# Editing a nanobody against a SKP1-like protein

The target is a SKP1-like protein from Rosoideae.

Target sequence: MSKVVRLRSSNNEVFEAAECMITMSKTIRTMINRFQDDQVVIIPLERVDSKTLATVREWCENHVTKSTQKQHQFVEGLDVDVLLHLLNTANYLDMKELGDHMREAIAERAQRKALEEIDPRSFHATVF

Starting nanobody, numbered sequentially along the chain: EVQLVESGGGLVQAGGSLRLSCVASGIINDDQLLAWYRQPPGNERDWVATIIQGYTIYADSVKGRFTVSRDNAKNTLYLQMNSLEPEDTATYYCWDFDNNIWGQGTLVTVSS

Structure prediction before any mutation:
Amino acid sequence: MSKVVRLRSSNNEVFEAAECMITMSKTIRTMINRFQDDQVVIIPLERVDSKTLATVREWCENHVTKSTQKQHQFVEGLDVDVLLHLLNTANYLDMKELGDHMREAIAERAQRKALEEIDPRSFHATVF
Amino acid sequence: EVQLVESGGGLVQAGGSLRLSCVASGIINDDQLLAWYRQPPGNERDWVATIIQGYTIYADSVKGRFTVSRDNAKNTLYLQMNSLEPEDTATYYCWDFDNNIWGQGTLVTVSS
Repeated sequence: MSKVVRLRSSNNEVFEAAECMITMSKTIRTMINRFQDDQVVIIPLERVDSKTLATVREWCENHVTKSTQKQHQFVEGLDVDVLLHLLNTANYLDMKELGDHMREAIAERAQRKALEEIDPRSFHATVF
Repeated sequence: EVQLVESGGGLVQAGGSLRLSCVASGIINDDQLLAWYRQPPGNERDWVATIIQGYTIYADSVKGRFTVSRDNAKNTLYLQMNSLEPEDTATYYCWDFDNNIWGQGTLVTVSS
């Protein structure tokens, strides 16, 4: 049987690791490999709290189901400070796709704000 | 390895101004995401401002008072802080996403 992998947050909450997080996080995969003979593995993530882990899990699930609409809505619902926090988390977890998406989202948000300041009347339409 | 060094912090009276610098040991360019954060005494690190591709975003608490800018020729990120208030007291850090590095911080103390 496949081993059971759990994640322990910085605030000491324990969650079962979603398969998509194991697949996409090189940090998690590397830590799992250190316990090759164990049937149950608890991965301590000292720099990620449980709220952030839940947020990353949602992103992963949207990504693997290829739901671009849900992924777009997810990102649009987050403030810039949360996007930056997720970017830092992606570096810690070595999740390249998450990091790339957060950087793109931040850049798009910043460009949108700049266009609003130049001509607010024209911003209501999406500009490319 | 790239390192970031902040400077320009100090003691200033409320209403005053300071300009912080963050010098990178490596090349910085317009495609990098660079940010300023601050950590008030006894609190978590808070986002202040971000610059990417010449666009800037500010936290609501500093908008209109702080300006971030970049001088690529000097590999330096700046934070111009005007109309300083006691709640701006914090250690200020710069962050470079592409290299995943933080500076050591520079302390700003705003007295009333």

All structures and binding outcomes here are computed predictions, not measurements.

## Around the three binding loops

Does I52L/Y55F affect how the binder binds the target?

Result: It seems to, as predicted binding weakens. In the reference, initially the starting design, CDR2 residue I52 rests against target R103 and A107. Y55 lies along target A110, Q111 and A114 and hydrogen-bonds to Q111. Phenylalanine lacks tyrosine's hydroxyl and leucine branches differently from isoleucine, but the candidate has no reliable pose to show which matters.

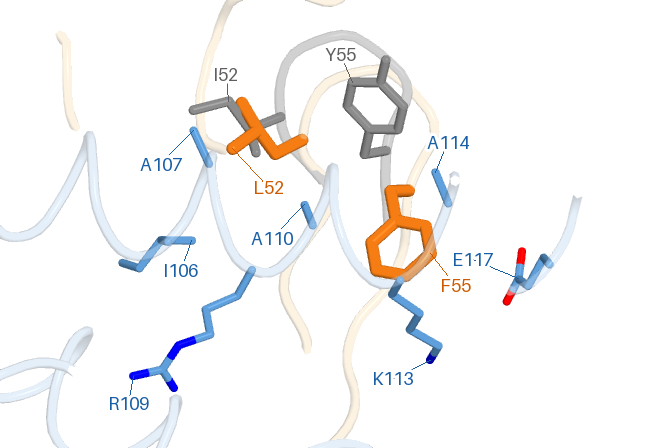
Y55F and I52L near target A107, A110 and A114, with old side chains gray, new ones orange and target residues blue. Here and below, any dashes link polar atoms that lie close in one sampled model; some don't hold up in repeat predictions, and the text doesn't count them.

Is the L33F/I57W candidate worse at binding than the reference?

Result: Yes, it is predicted to be far worse. Binder L33 in CDR1 touches target L87, R103 and I106, while I57 in CDR2 meets target V80, R109 and A110. Aromatic rings may crowd both sites, though the model cannot place this candidate with confidence.

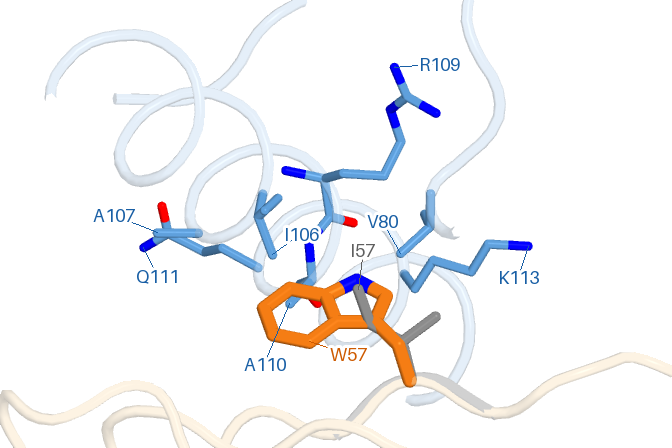
I57W laid onto the earlier design's pose, near target V80, R109 and A110.

How does Y55D/F97Y compare with the reference?

Result: It probably underperforms by a wide margin, and no dependable pose emerges. Binder position 55 trades a ring for a charge beside target A110 and A114. CDR3 residue F97, which lay against target L87, N91, G99 and R103, gains a hydroxyl. Either polar group could be costly to bury.

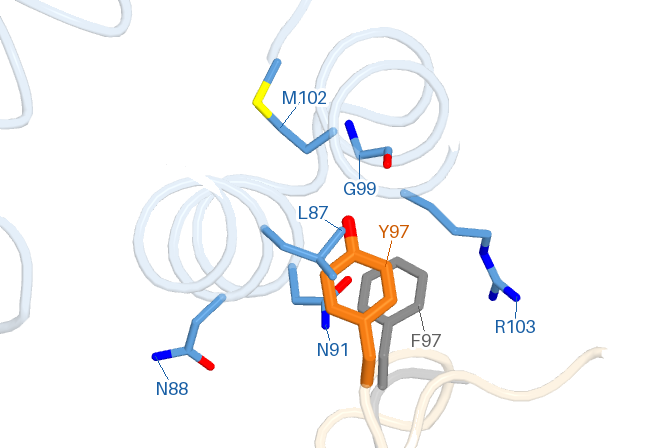
F97Y laid onto the earlier design's pose, near target L87, N91 and R103.

Does D98Q/N100L, in CDR3, change binding?

Result: It doesn't appear to in the prediction. Binder Q98 loses the salt bridge to target R103, and L100 still touches target N91 but without a hydrogen bond. Nearby, binder W95 leaves target L87 and gains a hydrogen bond to N88, while F97 shifts from target N91 and R103 toward L84. The lost bonds may matter little, or the rearrangement may offset them.

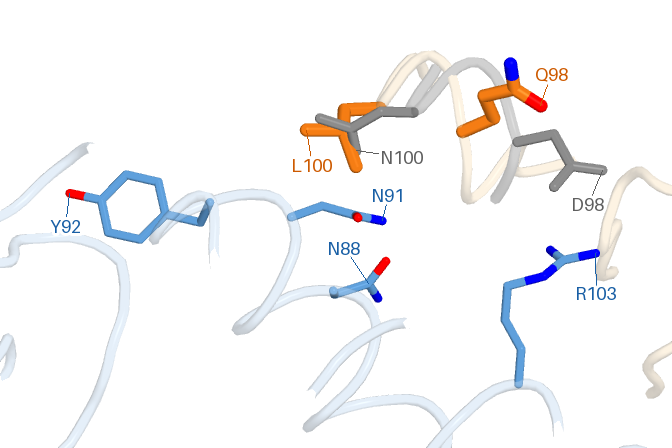
N100L and D98Q with target N88, N91 and R103.

Is L33W worse at binding than the reference?

Result: Yes, the model predicts weaker binding and finds no trustworthy pose. The binder's leucine fitted against target L87, R103 and I106. Tryptophan is also hydrophobic but much larger, so limited room is a plausible explanation.

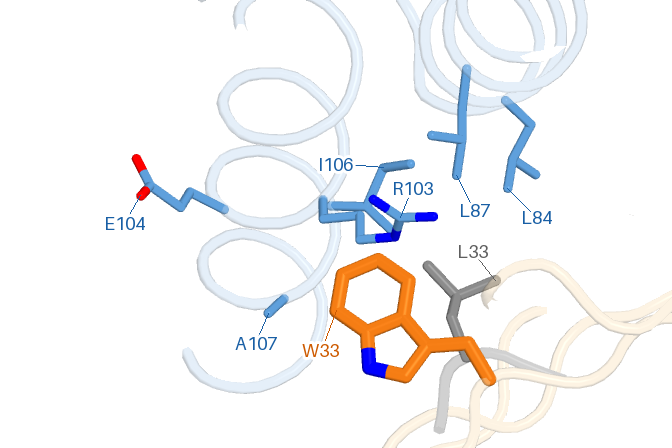
L33W among target L87, R103 and I106.

How does I57F fare against the reference?

Result: It is expected to underperform. A broad, rigid ring replaces the binder isoleucine next to target V80, R109 and A110, and the binding pose becomes uncertain. Together with the earlier tryptophan candidate, this suggests that the site suits aromatic shapes poorly.

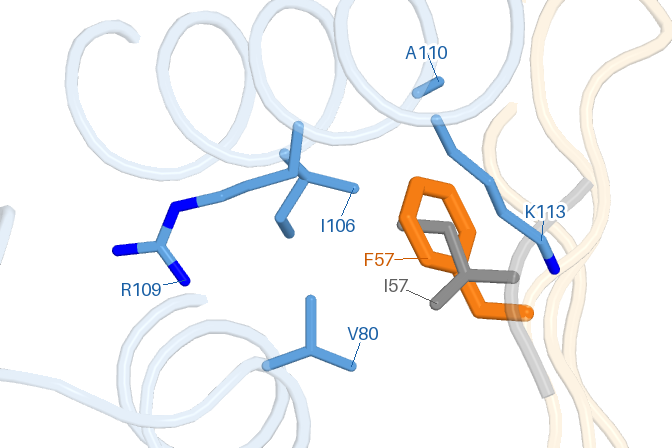
I57F beside target V80, R109 and A110.

Does N99E, in CDR3, affect binding?

Result: Predicted binding is about the same, so the edit is not kept. Neither asparagine nor glutamate makes lasting contact with the target, which may be why the added charge is tolerated. Elsewhere, binder Y55 loses its hydrogen bond to target Q111 without evident cost.

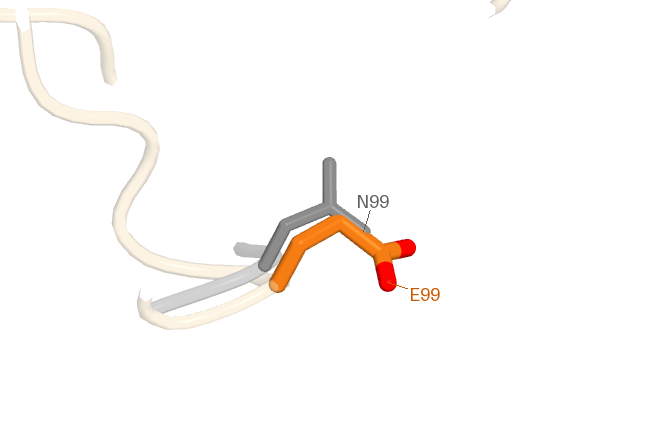
N99E, with no target residue close enough to be drawn.

Is I57L worse at binding than the reference?

Result: No, it is predicted to be far better and becomes the reference. Binder L57 keeps contact with target V80 and A110 and touches K113 in place of R109, while Y55 loses its hydrogen bond to target Q111. These small shifts do not explain so large a gain. Leucine has the same volume as isoleucine but branches farther from the backbone, which may fit this surface more comfortably.

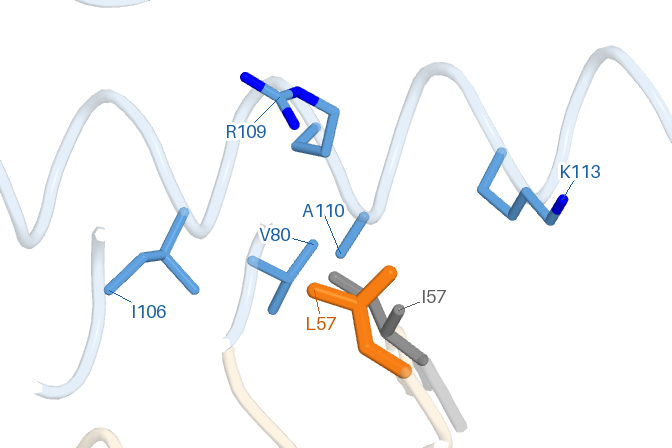
I57L with target V80, R109, A110 and K113.

How does L34Q/W95Y compare with the reference?

Result: It probably outperforms it, and both edits are carried forward. Binder position 34 in CDR1 has no steady target contact before or after. In CDR3, Y95 rests on target N88 as tryptophan did and adds a hydrogen bond, a natural pairing for tyrosine and an amide. Binder I52 also reaches target I106 and F97 reaches N88, while D31 loses its backbone hydrogen bond to target R103. The new bond may help, but neither edit is tested alone.

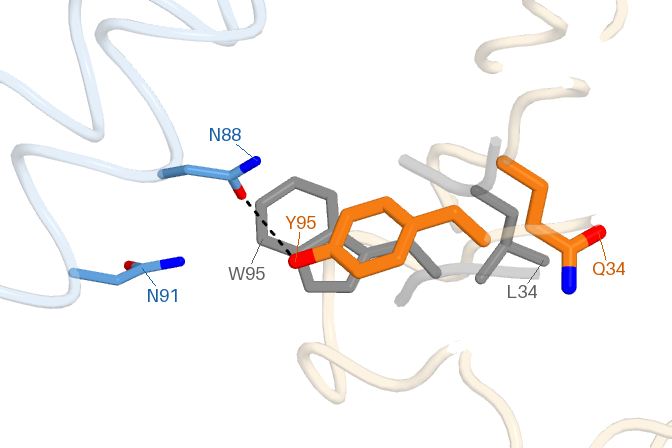
W95Y and L34Q, with target N88 and N91.

## CDR2 and CDR3 along the target helices

Does Y55I/F97Y affect binding?

Result: It seems to, with a steep predicted drop and no convincing pose. Binder Y55 covered target A110, Q111 and A114, and F97 now sits against target L84, L87 and N88. A hydroxyl may be unwelcome beside those leucines, although the shorter, branched side chain at 55 could also contribute.

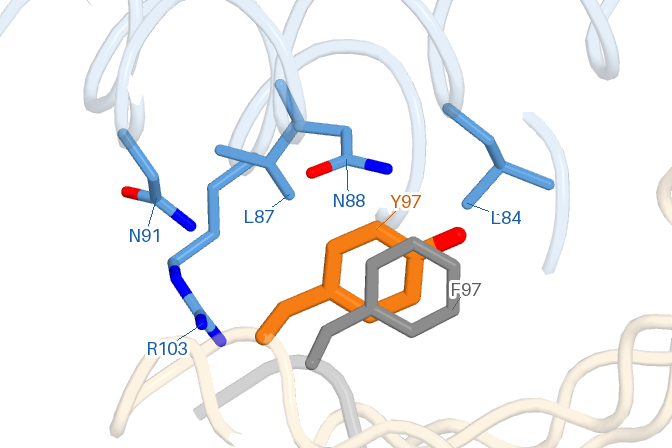
F97Y near target L84, L87 and N88.

Is I52E/D98S worse at binding than the reference?

Result: Yes, far worse in the prediction. Binder I52 nestled against target I106 and A107, whereas glutamate only grazes R103 and A107. Binder S98 gives up the salt bridge to target R103. Since an earlier candidate lost that bridge with little effect, the charge at the nonpolar site of position 52 is the likelier cause, though it is not isolated.

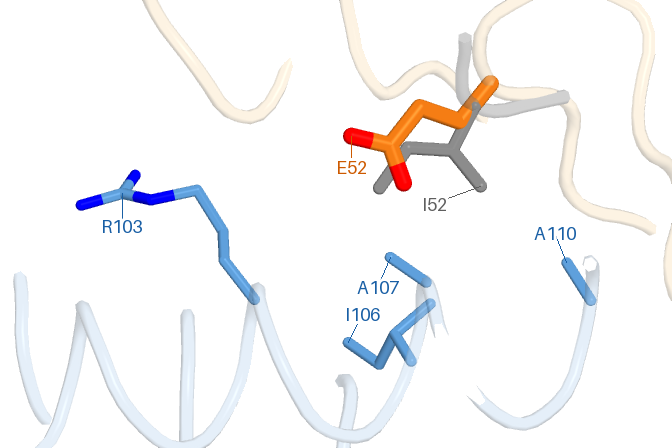
I52E near target R103, I106 and A107.

How does Y55L/N100F perform against the reference?

Result: It is predicted to outperform it and becomes the new reference. Binder L55 retains contact with target A110 and Q111 but lets go of A114. Where binder N100 only brushed target N88, F100 spreads across L87, N88 and N91. Binder F97 also gains a backbone hydrogen bond to target R103. The broader packing at 100 is an appealing explanation, but the two edits share the credit.

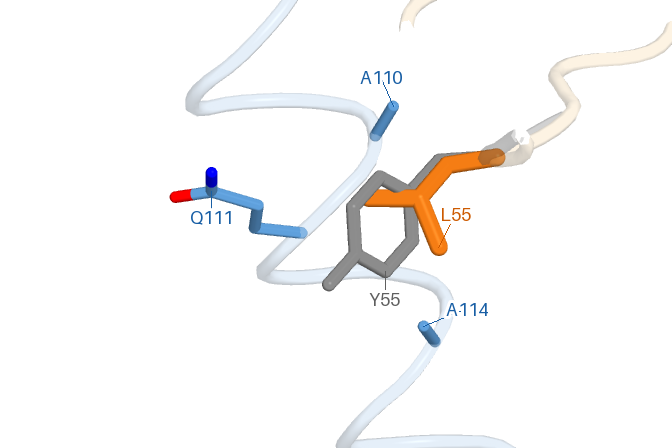
Y55L beside target A110, Q111 and A114.

## CDR3 beside the target's leucines

Does F97P change binding?

Result: It seems to, as modelled binding weakens sharply. Binder P97 still touches target L84 and L87 but loses N88 and the backbone hydrogen bond to R103. Binder Y95 also comes away from target N88, and F100 from L87, although framework Y37 gains contact with L84. Proline's small size and constrained backbone probably unsettle the surrounding loop.

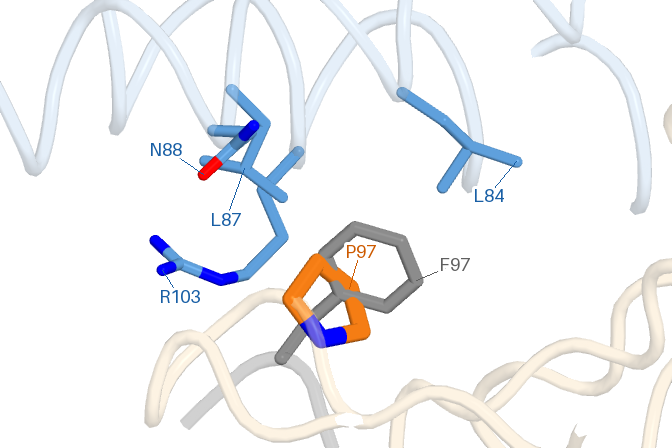
F97P with target L84, L87, N88 and R103.

Is D98Q alone worse at binding than the reference?

Result: No, it is predicted to be about equivalent, and the reference keeps D98. The salt bridge to target R103 disappears, and binder F100 loses contact with target N88. The bridge therefore seems to add little, as is common when water competes for charged groups.

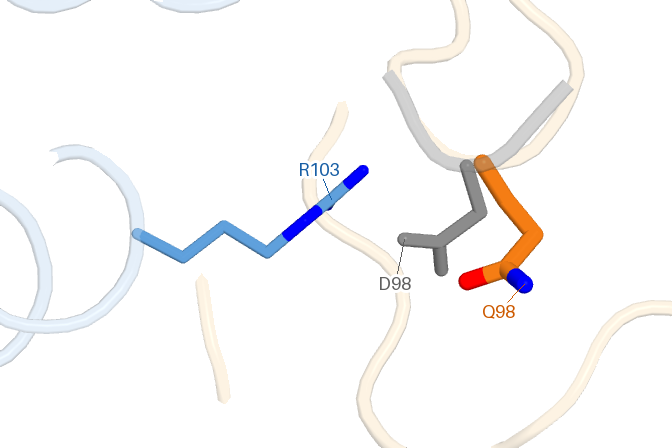
D98Q near target R103.

How does F97I compare with the reference?

Result: It probably underperforms. Binder I97 keeps target L84 and L87 but loses N88 and the backbone hydrogen bond to R103. Binder F100 slips off target L87 and N88, and I52 off I106, while D31 regains its backbone bond to R103. Hydrophobicity alone seems insufficient here, and the flat ring may help position its neighbours.

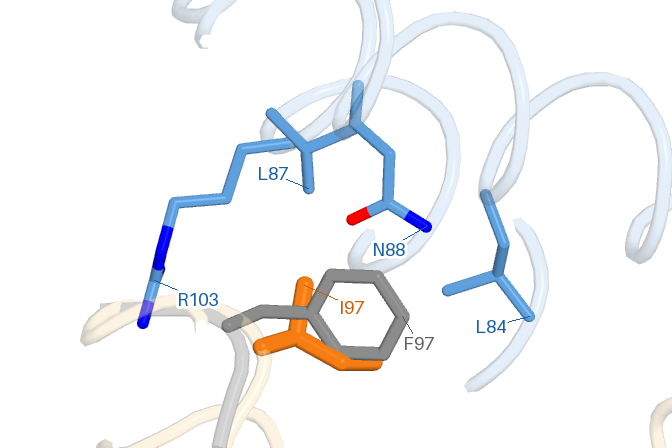
F97I with target L84, L87, N88 and R103.

## Pairs of positions in CDR2 and CDR3

Does L57N/Y95F affect binding?

Result: It seems to, since predicted binding falls greatly and the pose is unresolved. In the reference, binder L57 lies against target V80, R109 and A110, a largely nonpolar surface that may suit an amide badly. Binder F95 lacks the hydroxyl for a side-chain hydrogen bond to target N88. Either change could account for the decline.

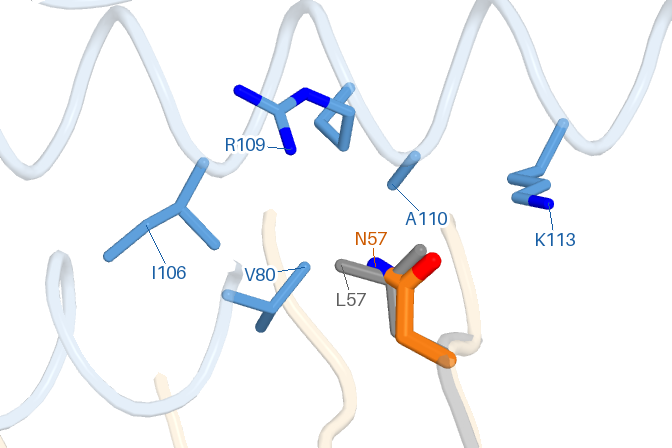
L57N laid onto the earlier design's pose, near target V80, R109 and A110.

Is Y95W/F97Y worse at binding than the reference?

Result: Yes, it is expected to be far worse. Binder W95 keeps both the packing and a hydrogen bond with target N88. Y97 still meets target L84, L87 and N88 but loses the backbone bond to R103. Binder F100 leaves target L87 and N88, while L33 picks up R103. The extra hydroxyl may disturb the neighbouring rings, though the return to tryptophan may also cost something.

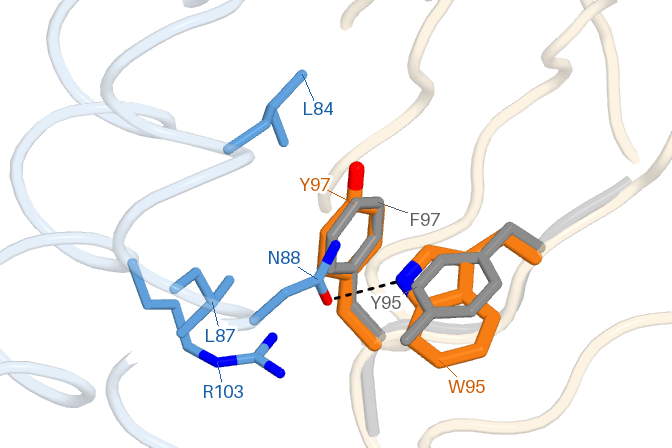
F97Y and Y95W with target L84, L87, N88 and R103.

How does L57F/F97Y fare against the reference?

Result: It probably falls far short, with no reliable pose. A ring again faces target V80, R109 and A110 from binder position 57, where phenylalanine alone was predicted to weaken binding earlier. Binder position 97 again brings a hydroxyl toward target L84 and L87, so both edits may contribute.

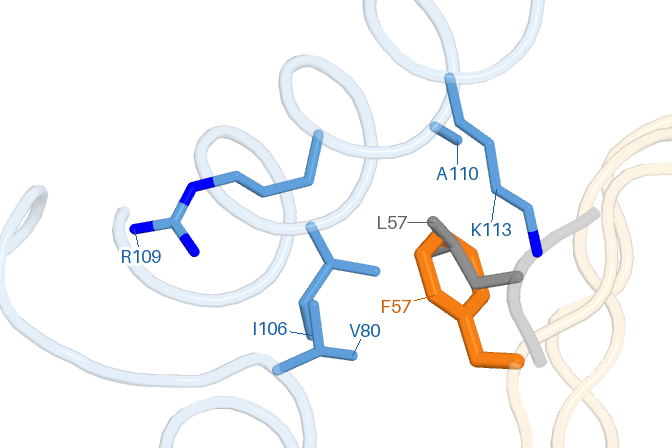
L57F beside target V80, R109 and A110.

## The interface as a whole

The best design carries L34Q/Y55L/I57L/W95Y/N100F. It is predicted to bind far better than the starting nanobody, and its interface is modelled with confidence.

Final sequence: EVQLVESGGGLVQAGGSLRLSCVASGIINDDQLQAWYRQPPGNERDWVATIIQGLTLYADSVKGRFTVSRDNAKNTLYLQMNSLEPEDTATYYCYDFDNFIWGQGTLVTVSS

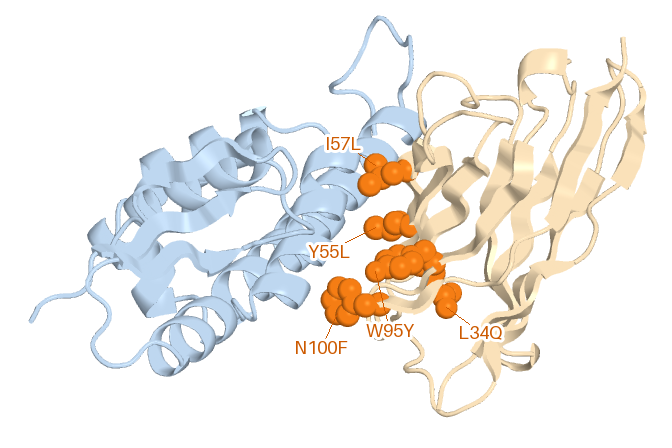
The final complex, with the target pale blue, the binder pale orange and side chains that differ from the start as orange spheres.

The predictions favor a binder that covers this helical face with closely fitting hydrophobic side chains. In CDR2, they favor leucine at 57 against target V80, R109 and A110, the clearest single-edit gain. Isoleucine suits 52 beside target I106 and A107, and leucine serves at 55 over A110 and Q111. Binder L33 meets target L84 and I106, while framework W47, never edited, covers target V80, D81 and L84.

In CDR3, they favor aromatic rings: phenylalanine at 97 against target L84, L87 and N88, tyrosine at 95 hydrogen-bonded to N88, and phenylalanine at 100 across L87, N88 and N91. The edits at 34, 55, 95 and 100 were adopted in pairs, so their individual worth is uncertain. Charge at binder positions 98 and 99 appears to matter little.

The predictions argue against large rings at binder positions 33 and 57, and against proline or isoleucine at 97. Tyrosine at 97 accompanies a large predicted loss every time, though always with a second edit. Acidic residues at 52 or 55 and asparagine at 57 also look unfavorable, likewise on evidence from paired edits only.